Side-chain substitutions in a minibinder designed against a Marinobacteraceae acyl-CoA thioesterase

Target, the acyl-CoA thioesterase or possibly one domain of it: MLKDIQHVCVTAAVDSIHFRAPAKGNDTLLFSLSLNRSWGSSMEIGARVEAENSYTGDTRHILSAFFTFVALDENDKPVDVPEVMPETDEQARRFENAQVRRDGRLKTREKLASR

Starting binder, 89 residues: MDEELEEIRESYRRLLEEIAERFREALERNGGDREAFSKLVDDVRELLARFLAEVIVRLSGAASADVEVIKTDDDGGSEVIFVVKITLS

A model of the two together, with the target as the first chain:
């Protein structure tokens, strides 16, 4: 079957963006983004931003953010996305940490719903 | 500060619209779901990086930022590094 049906990505959650330090003039910002994990129709992309001092080459952490996307069709029904297959230790760490964040979101949702 | 927050919210709305378009394009392509998905992820990562750069610039008061995209494969294409040079005044 061809997958020609229209789909609308819906952002299900943005975990908090934690600003750890300000950017300064002449900084070089380094953005590292990875697809951490998928769960059926959803996936998490993590972002880490570091600032590099142009004179010393030293880096400092500016922010981290995690974005969850859910693939939906035109009728708001979930559409499966490919599974992530971690191959390195760092990918495995991101893969496992994504589950911790997801479990935390589900726990918070359950707490608010019981009220 | 309310105006900067509103600009960031509007930028986020545009980001989501662009991402939705990329999802639509990926699902309309035949010939390789894995390839279409890989391209989708690459596009989304770049869009997210540009959005976060805009947020950082707006909150810092920077006058301009140059964006230079550098892609690196650290172990098979799972991570992309973007370089943005910030000029603050």
């Amino acid at each position: 079957m061809l997958k020609d049906i229209q789909h609308v990505c819906v952002t299900a959650a943005v975990d908090s963006i934690h600003f750890r330090a300000p950017a300064k003039g002449n900084d070089t910002l380094l953005f590292s983004l990875s697809l951490n994990r998928s769960w059926g129709s959803s996936m998490e992309i993590g972002a880490r931003v570091e600032a590099e001092n142009s004179y010393t080459g030293d880096t400092r952490h500016i922010l981290s953010a995690f974005f969850t996307f859910v693939a939906l069709d035109e009728n708001d029904k979930p559409v499966d996305v490919p599974e992530v297959m971690p191959e390195t230790d760092e990918q495995a760490r991101r893969f496992e940490n994504a589950q911790v964040r997801r479990d935390g979101r589900l726990k918070t949702r359950e707490k608010l719903a019981s009220r | 500060m309310d105006e900067e927050l509103e600009e960031i919210r509007e930028s986020y709305r545009r980001l989501l619209e662009e991402i939705a378009e990329r999802f639509r394009e990926a699902l309309e392509r035949n010939g390789g779901d894995r390839e279409a998905f890989s391209k989708l992820v690459d596009d989304v990562r770049e869009l997210l990086a540009r959005f976060l750069a805009e947020v950082i610039v707006r909150l810092s008061g920077a006058a301009s930022a140059d964006v230079e995209v550098i892609k690196t494969d650290d172990d098979g294409g799972s991570e992309v590094i973007f370089v943005v040079k910030i000029t603050l005044s």

The site was a largely hydrophobic face of the target's β-sheet. The binder's second strand paired with the target strand running from Leu29 to Leu33, while its two helices lay over target residues including Phe31, Leu35, Met43, Ile45, Phe67 and Phe69. All structures and outcomes described here came from computation and remain untested by experiment. Each trial introduced substitutions into the binder and was compared with the current lead, initially the starting design.

Trial 1 made Phe23Leu + Phe82Ile, and predicted affinity decreased. In the first helix, Phe23 had reached the target's Cys9, Met43, Phe69 and Ala71, of which leucine retained only Ala71. On the strand, Ile82 still paired with the backbone of target Phe31 but no longer packed against its side chain. Both smaller residues covered less hydrophobic surface, and either could have been responsible.

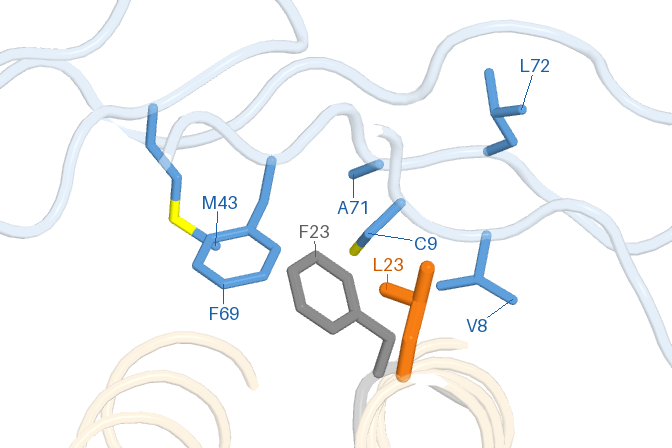
Phe23Leu near target Cys9, Met43, Phe69 and Ala71, with the old side chain gray, the new one orange and target residues blue. Throughout, dashed lines are the polar contacts of just the one model drawn; some don't hold up in repeat predictions, and the text doesn't count them.

Trial 2, Leu52Lys + Ala53Arg, brought a large decrease in predicted affinity. Both original residues of the second helix had rested on target Phe31, and Leu52 also met target Leu63 and Phe67. The variant could not be placed reliably, so its contacts were unknown, but burying positive charges on this nonpolar patch would probably be costly.

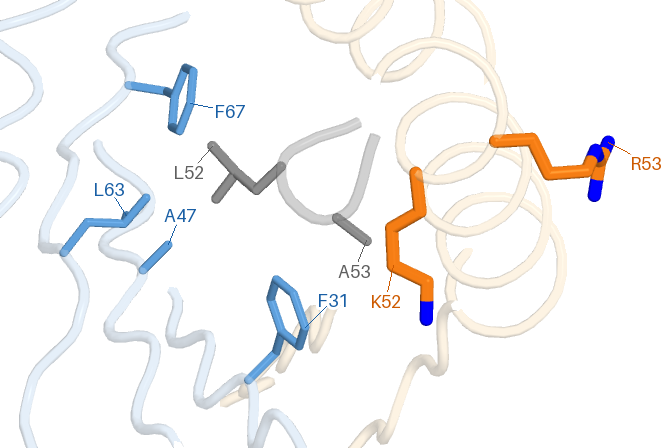
Leu52Lys + Ala53Arg laid onto the earlier design's pose, with target Phe31, Leu63 and Phe67.

With Phe82Tyr + Leu88Met in trial 3, predicted affinity was essentially unchanged. Tyrosine preserved the backbone pairing and the packing on target Phe31 and Leu33, suggesting room for a hydroxyl group. Near the binder's C terminus, Met88 kept target Gly25 but lost Lys24. The lead was retained.

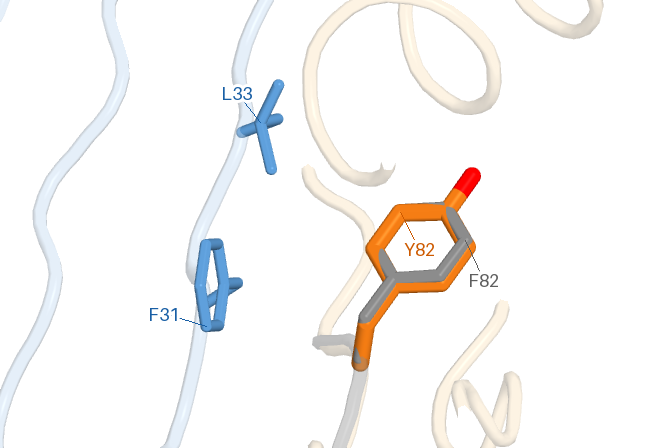
Phe82Tyr beside target Phe31 and Leu33.

Trial 4 introduced Tyr12Asn + Arg45Ile, and predicted affinity decreased sharply. Tyr12, in the first helix, had only grazed target Val14, and asparagine made no persistent contact. In the second helix, Ile45 kept the packing on target Leu33 and Ile45 and added Ser34, but could not reproduce arginine's hydrogen bond to the Leu33 backbone. These modest changes did not clearly explain so large an effect.

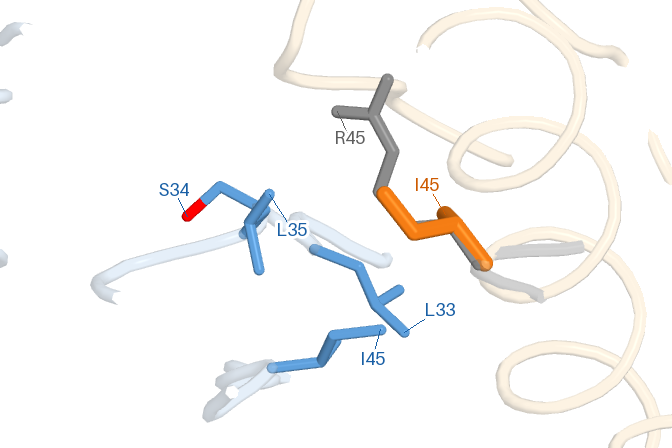
Arg45Ile among target Leu33, Ser34, Leu35 and Ile45.

Arg45Thr + Leu48Tyr, in trial 5, also caused a large decrease in predicted affinity and left the binding mode uncertain. Leu48 had sat among the target's Leu33, Ile45, Phe67 and Phe69, where a longer, polar-tipped ring may not have fitted. Threonine also offered much less reach than arginine, so the cause could not be assigned.

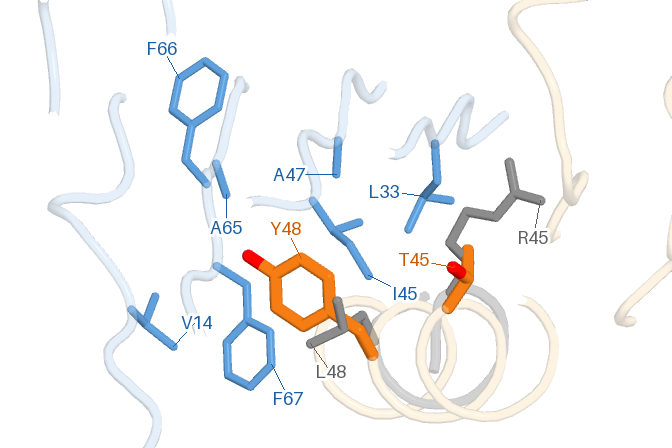
Leu48Tyr + Arg45Thr with target Leu33, Ile45, Ala47 and Phe67.

In trial 6, Glu28Leu + Lys85Phe left predicted affinity about level. Leu28, in the first helix, gained a contact with target Gln6, while Phe85 on the strand merely brushed target Asp27 and Thr28, much as lysine had brushed Asp27. Hydrophobic groups beside these polar residues apparently offered little, and neither was kept.

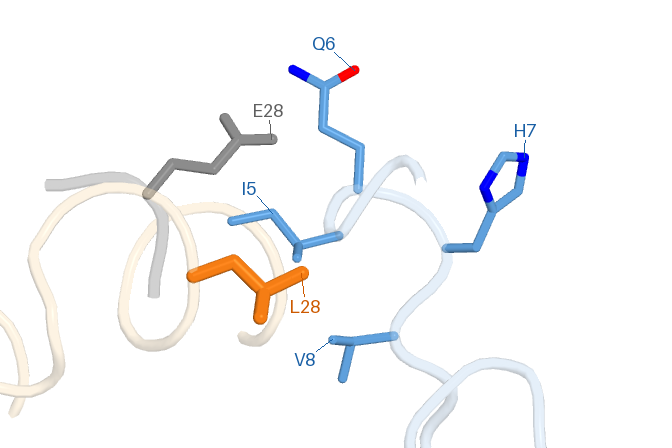
Glu28Leu near target Ile5, Gln6, His7 and Val8, with the old binder laid onto the new pose.

Trial 7 tested Tyr12Phe + Phe82Leu, with no appreciable change in predicted affinity. Phe12 remained in light contact, now with target Ala12 and Phe67 as well as Val14. Leu82 held on to target Phe31 but lost Leu33. New packing elsewhere, including binder Leu16 on target Phe69, may have compensated. The starting design remained the lead.

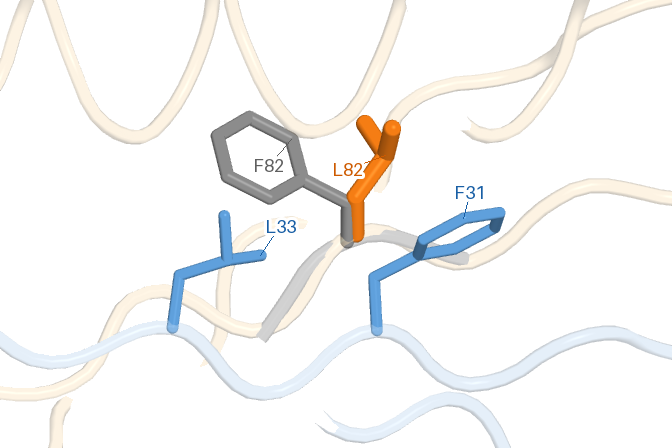
Phe82Leu beside target Phe31 and Leu33.

For Leu48Tyr + Leu52Pro in trial 8, the decrease in predicted affinity was large. No dependable complex emerged. The two leucines, a helical turn apart, had together covered a patch that included target Phe31, Leu33 and Phe67. Proline lacks the amide hydrogen needed within a helix and may have distorted this segment, adding to any crowding by tyrosine.

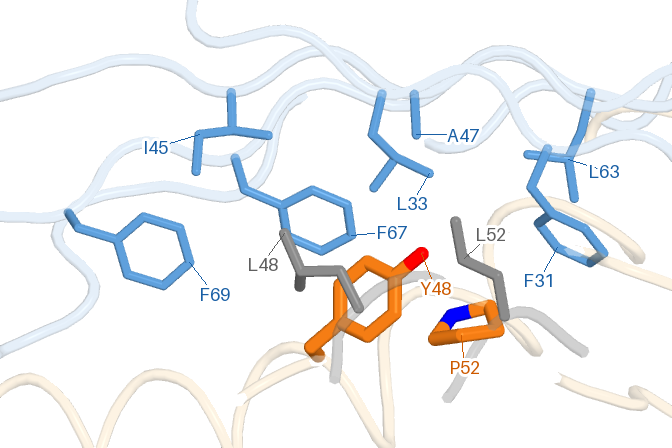
Leu48Tyr + Leu52Pro laid onto the earlier design's pose, with target Phe31, Leu33, Ile45 and Phe67.

Trial 9 combined Tyr12Asn + Leu27Gln, and predicted affinity decreased. Asn12 still skimmed target Val14, and Gln27, late in the first helix, met target Gln6 where leucine had had no regular partner. The contacts did not account for the loss. Replacing bulky residues with polar amides may instead have loosened the binder's own packing.

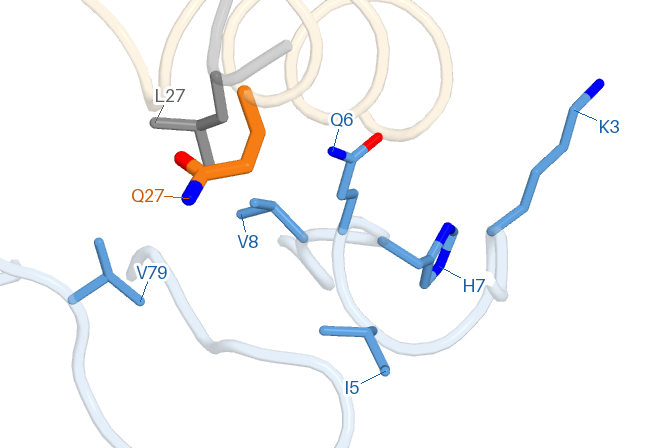
Leu27Gln near target Gln6, His7, Val8 and Val79.

Trial 10, Glu28Gln + Val84Phe, made little difference to predicted affinity and was not adopted. Position 28 stayed clear of the target. Like valine, Phe84 paired with the backbone of target Leu29 and lay against Phe31, so the larger side chain seemed to be accommodated without finding a new partner.

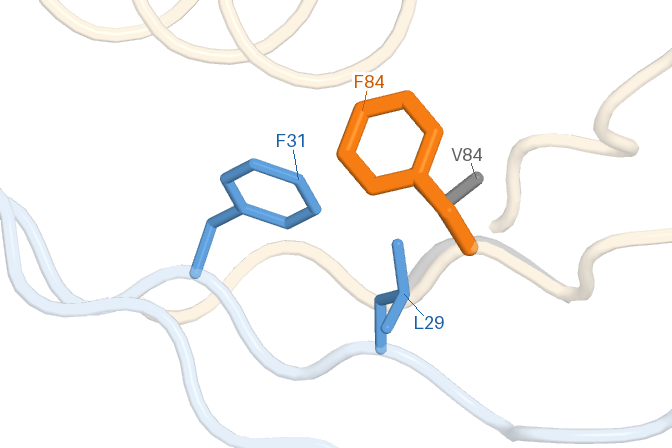
Val84Phe beside target Leu29 and Phe31.

In trial 11, Leu27Ile + Val80Ala increased predicted affinity and became the current lead. Ile27 reached target Val79, a nonpolar contact that leucine had not made. Ala80 kept the strand pairing with target Leu33, which needs only backbone atoms. The new packing was a plausible source of the gain, though it was not isolated. Binder Arg45 lost its hydrogen bond to target Leu33, suggesting that this bond was dispensable.

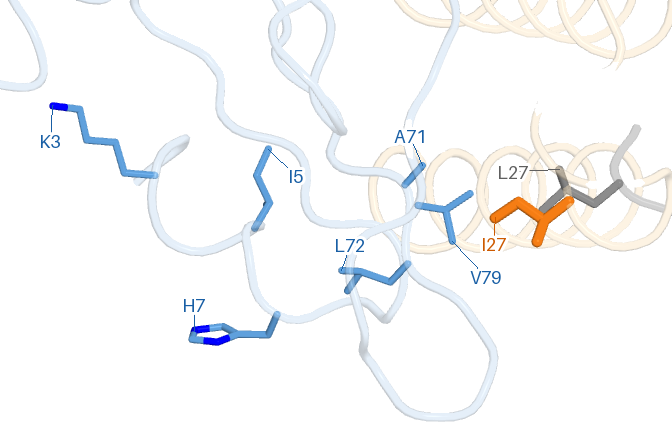
Leu27Ile near target Ala71, Leu72 and Val79.

Trial 12 added Leu40Phe + Phe82Leu to this lead, and predicted affinity decreased. Phe40, in the second helix, pressed on target Met43, which leucine had only grazed, but binder Phe23 lost both Met43 and target Phe69. Leu82 gave up its strand pairing and most of its contact with target Phe31 and Leu33. Because the same leucine had been tolerated in trial 7, the new ring may have displaced its neighbours, although the background also differed.

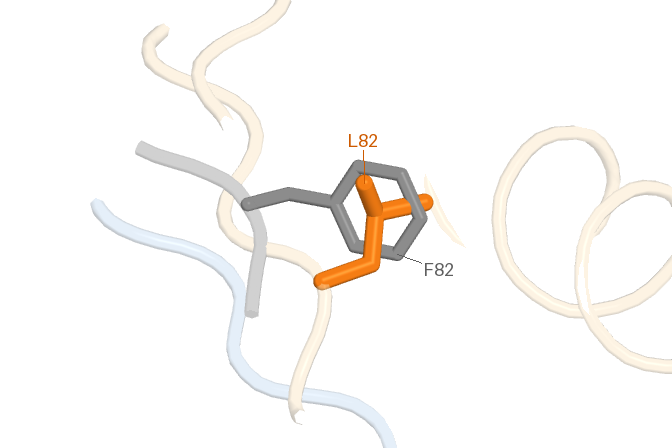
Phe82Leu with the old binder laid onto the new pose and no target residue close enough to be drawn.

Ile19Leu + Phe82Val followed in trial 13, with a steep decrease in predicted affinity. Leu19, in the first helix, still met target Phe69. Val82 retained its backbone pairing and target Leu33 but, like isoleucine earlier, lost the packing on Phe31. Binder Phe23 again left target Met43 and Phe69. Poorer coverage of these hydrophobic residues probably outweighed a new hydrogen bond from binder Tyr12 to the backbone of target Ala12.

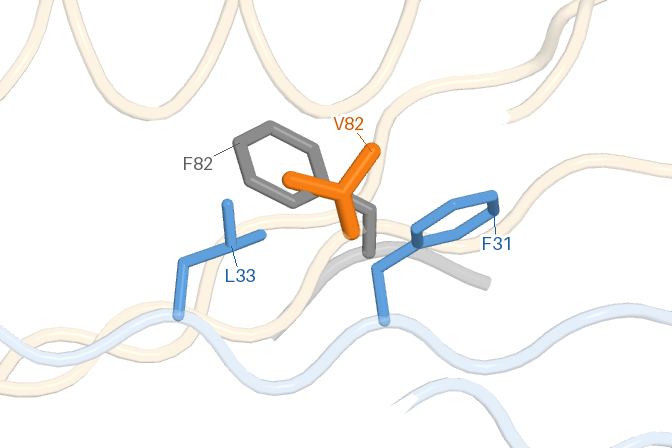
Phe82Val beside target Phe31 and Leu33.

Trial 14 made Arg45Phe + Ala53Ser + Ser78Val + Glu79Ser. Predicted affinity increased, and all four were carried forward. Phe45 spanned target Leu33, Ser34, Leu35 and Ile45, extending arginine's coverage with an uncharged ring. Val78 traded serine's hydrogen bond to target Gln91 for backbone pairing with Leu35, lengthening the shared sheet. Ser53 eased away from target Phe31, Ser79 kept target Ser34 but lost Ser32, and binder Ser60 gained a hydrogen bond to the backbone of target Ala23. The ring and the longer pairing were likely contributors, but could not be separated from the rest.

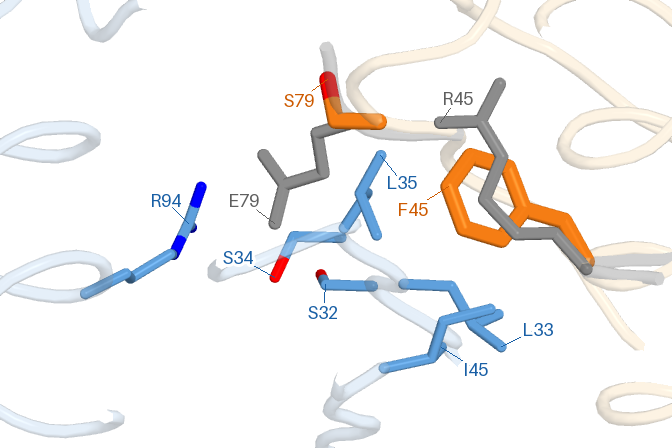
Arg45Phe + Glu79Ser with target Ser32, Leu33, Ser34, Leu35 and Ile45.

With Phe23Val + Ala49Leu + Gly77Trp + Phe82Trp in trial 15, predicted affinity decreased greatly. Leu49 packed more fully on target Phe31, and Trp77, in a loop, reached target Leu35 and Val84. However, Val23 lost target Met43 and Ala71, touching only Val8 and Val10, while Trp82 lost its packing on target Phe31. The added bulk apparently could not replace the two phenylalanines, and may itself have crowded the interface.

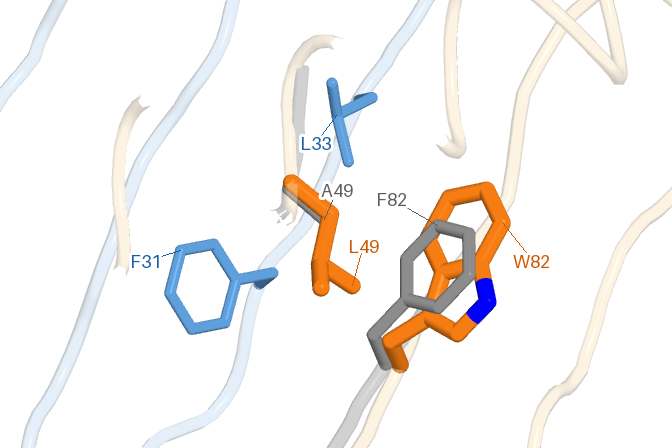
Phe82Trp + Ala49Leu beside target Phe31 and Leu33.

Trial 16, Ala62Leu + Ile81Lys, increased predicted affinity and supplied the next lead. Ala62, in the loop after the second helix, had made no lasting contact, whereas leucine reached target Ala23 and Lys24. On the strand, Lys81 surrendered isoleucine's packing on target Leu30 and only brushed Phe31 and Ser32. The new loop contact was the more obvious explanation, though lysine may also have suited a partly exposed position.

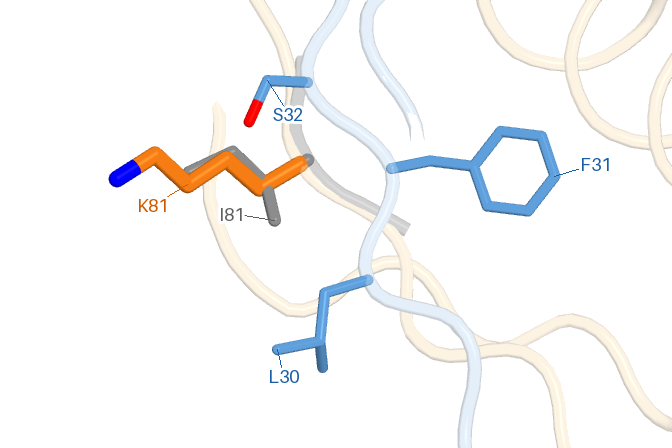
Ile81Lys near target Leu30, Phe31 and Ser32.

In trial 17, Leu15Phe + Gly31Ile produced an increase in predicted affinity, and the pair joined the current lead. Neither original residue had engaged the target. Phe15 came lightly against target Phe69, and Ile31, in the loop between the helices, packed on target Val81. Binder Arg24 and Ile27 also met target Cys9. The wider nonpolar footprint seemed to outweigh the contact lost between binder Leu48 and target Phe69.

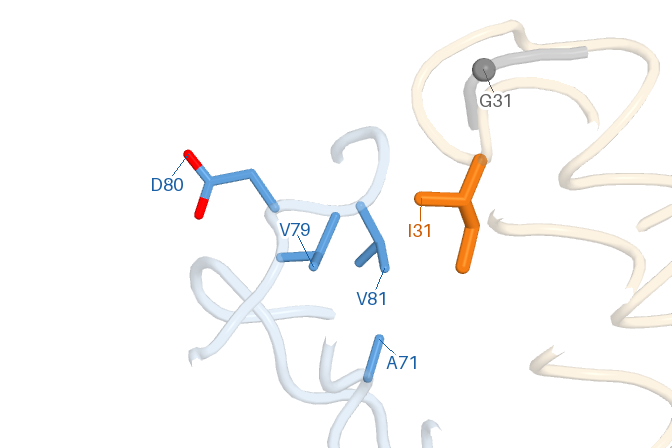
Gly31Ile near target Val79, Asp80 and Val81, with the old binder laid onto the new pose.

Val44Ser + Leu52Tyr, tested in trial 18, decreased predicted affinity substantially. Val44, in the second helix, had packed on target Ile45 and Phe69, whereas serine scarcely reached Ile45. Tyr52 kept target Phe31 but exchanged Leu63 and Phe67 for Ala65. Both substitutions brought hydroxyl groups to a hydrophobic surface, and both probably fitted it less closely.

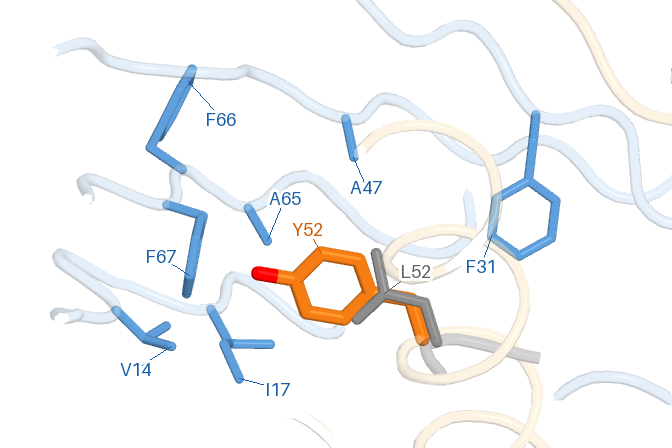
Leu52Tyr among target Phe31, Ala47, Ala65 and Phe67.

Trial 19 made Ile19Val + Val83Ala, and predicted affinity held steady. Val19 preserved the packing on target Val10 and Phe69, while Ala83, like valine, only skirted target Thr28, Leu29 and Leu30. Trimming these side chains removed no contact, and the lead stayed as it was.

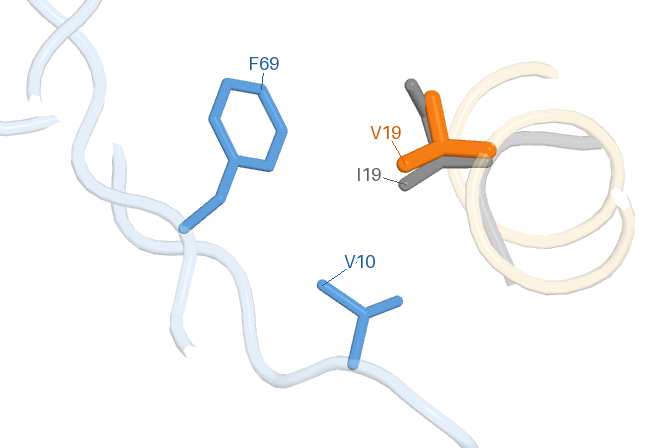
Ile19Val beside target Val10 and Phe69.

The best design overall was therefore that of trial 17, with a confidently modelled interface and a predicted affinity far above that of the start. It carried Leu15Phe + Leu27Ile + Gly31Ile + Arg45Phe + Ala53Ser + Ala62Leu + Ser78Val + Glu79Ser + Val80Ala + Ile81Lys.

Final binder: MDEELEEIRESYRRFLEEIAERFREAIERNIGDREAFSKLVDDVFELLARFLSEVIVRLSGLASADVEVIKTDDDGGVSAKFVVKITLS

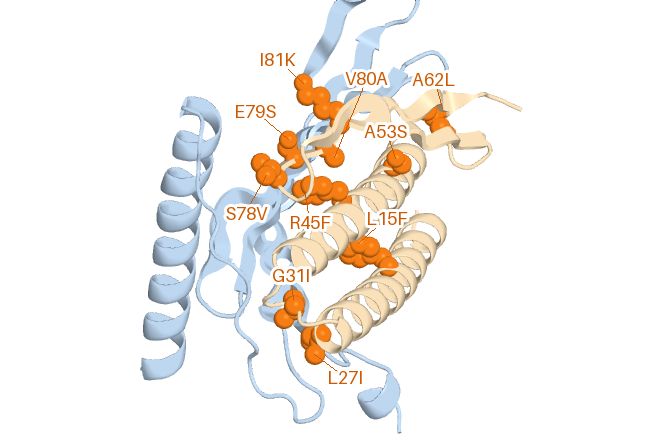
The whole final complex, with the target pale blue, the binder pale orange and side chains that differ from the start as orange spheres.

Taken together, the predictions favored a binder that paired its strand with the target's Leu29, Phe31, Leu33 and Leu35, through binder positions 84, 82, 80 and 78, and covered the adjoining sheet with closely fitting hydrophobic residues. In the second helix, these were Val44, Leu48 and Leu52, facing target Ile45, Phe67 and Phe31, together with Phe45 over target Leu33 to Leu35. Phenylalanine was favored at binder position 23, over target Met43, Phe69 and Ala71, and phenylalanine or tyrosine at position 82, against target Phe31 and Leu33. At the margins, the preferred designs had aliphatic residues at binder positions 27, 31 and 62, reaching target Cys9, Val81 and the Ala23 to Gly25 loop.

The predictions disfavored variants with charge, hydroxyl groups or proline at binder positions 44, 48 and 52, smaller residues at 23, asparagine at 12, and β-branched residues at 45 or 82. Tryptophan at 82 also appeared in a disfavored variant, and leucine there gave mixed results, while positions 28, 83, 84 and 85 tolerated the changes tried. Since every trial combined substitutions, these preferences remained inferences about individual positions.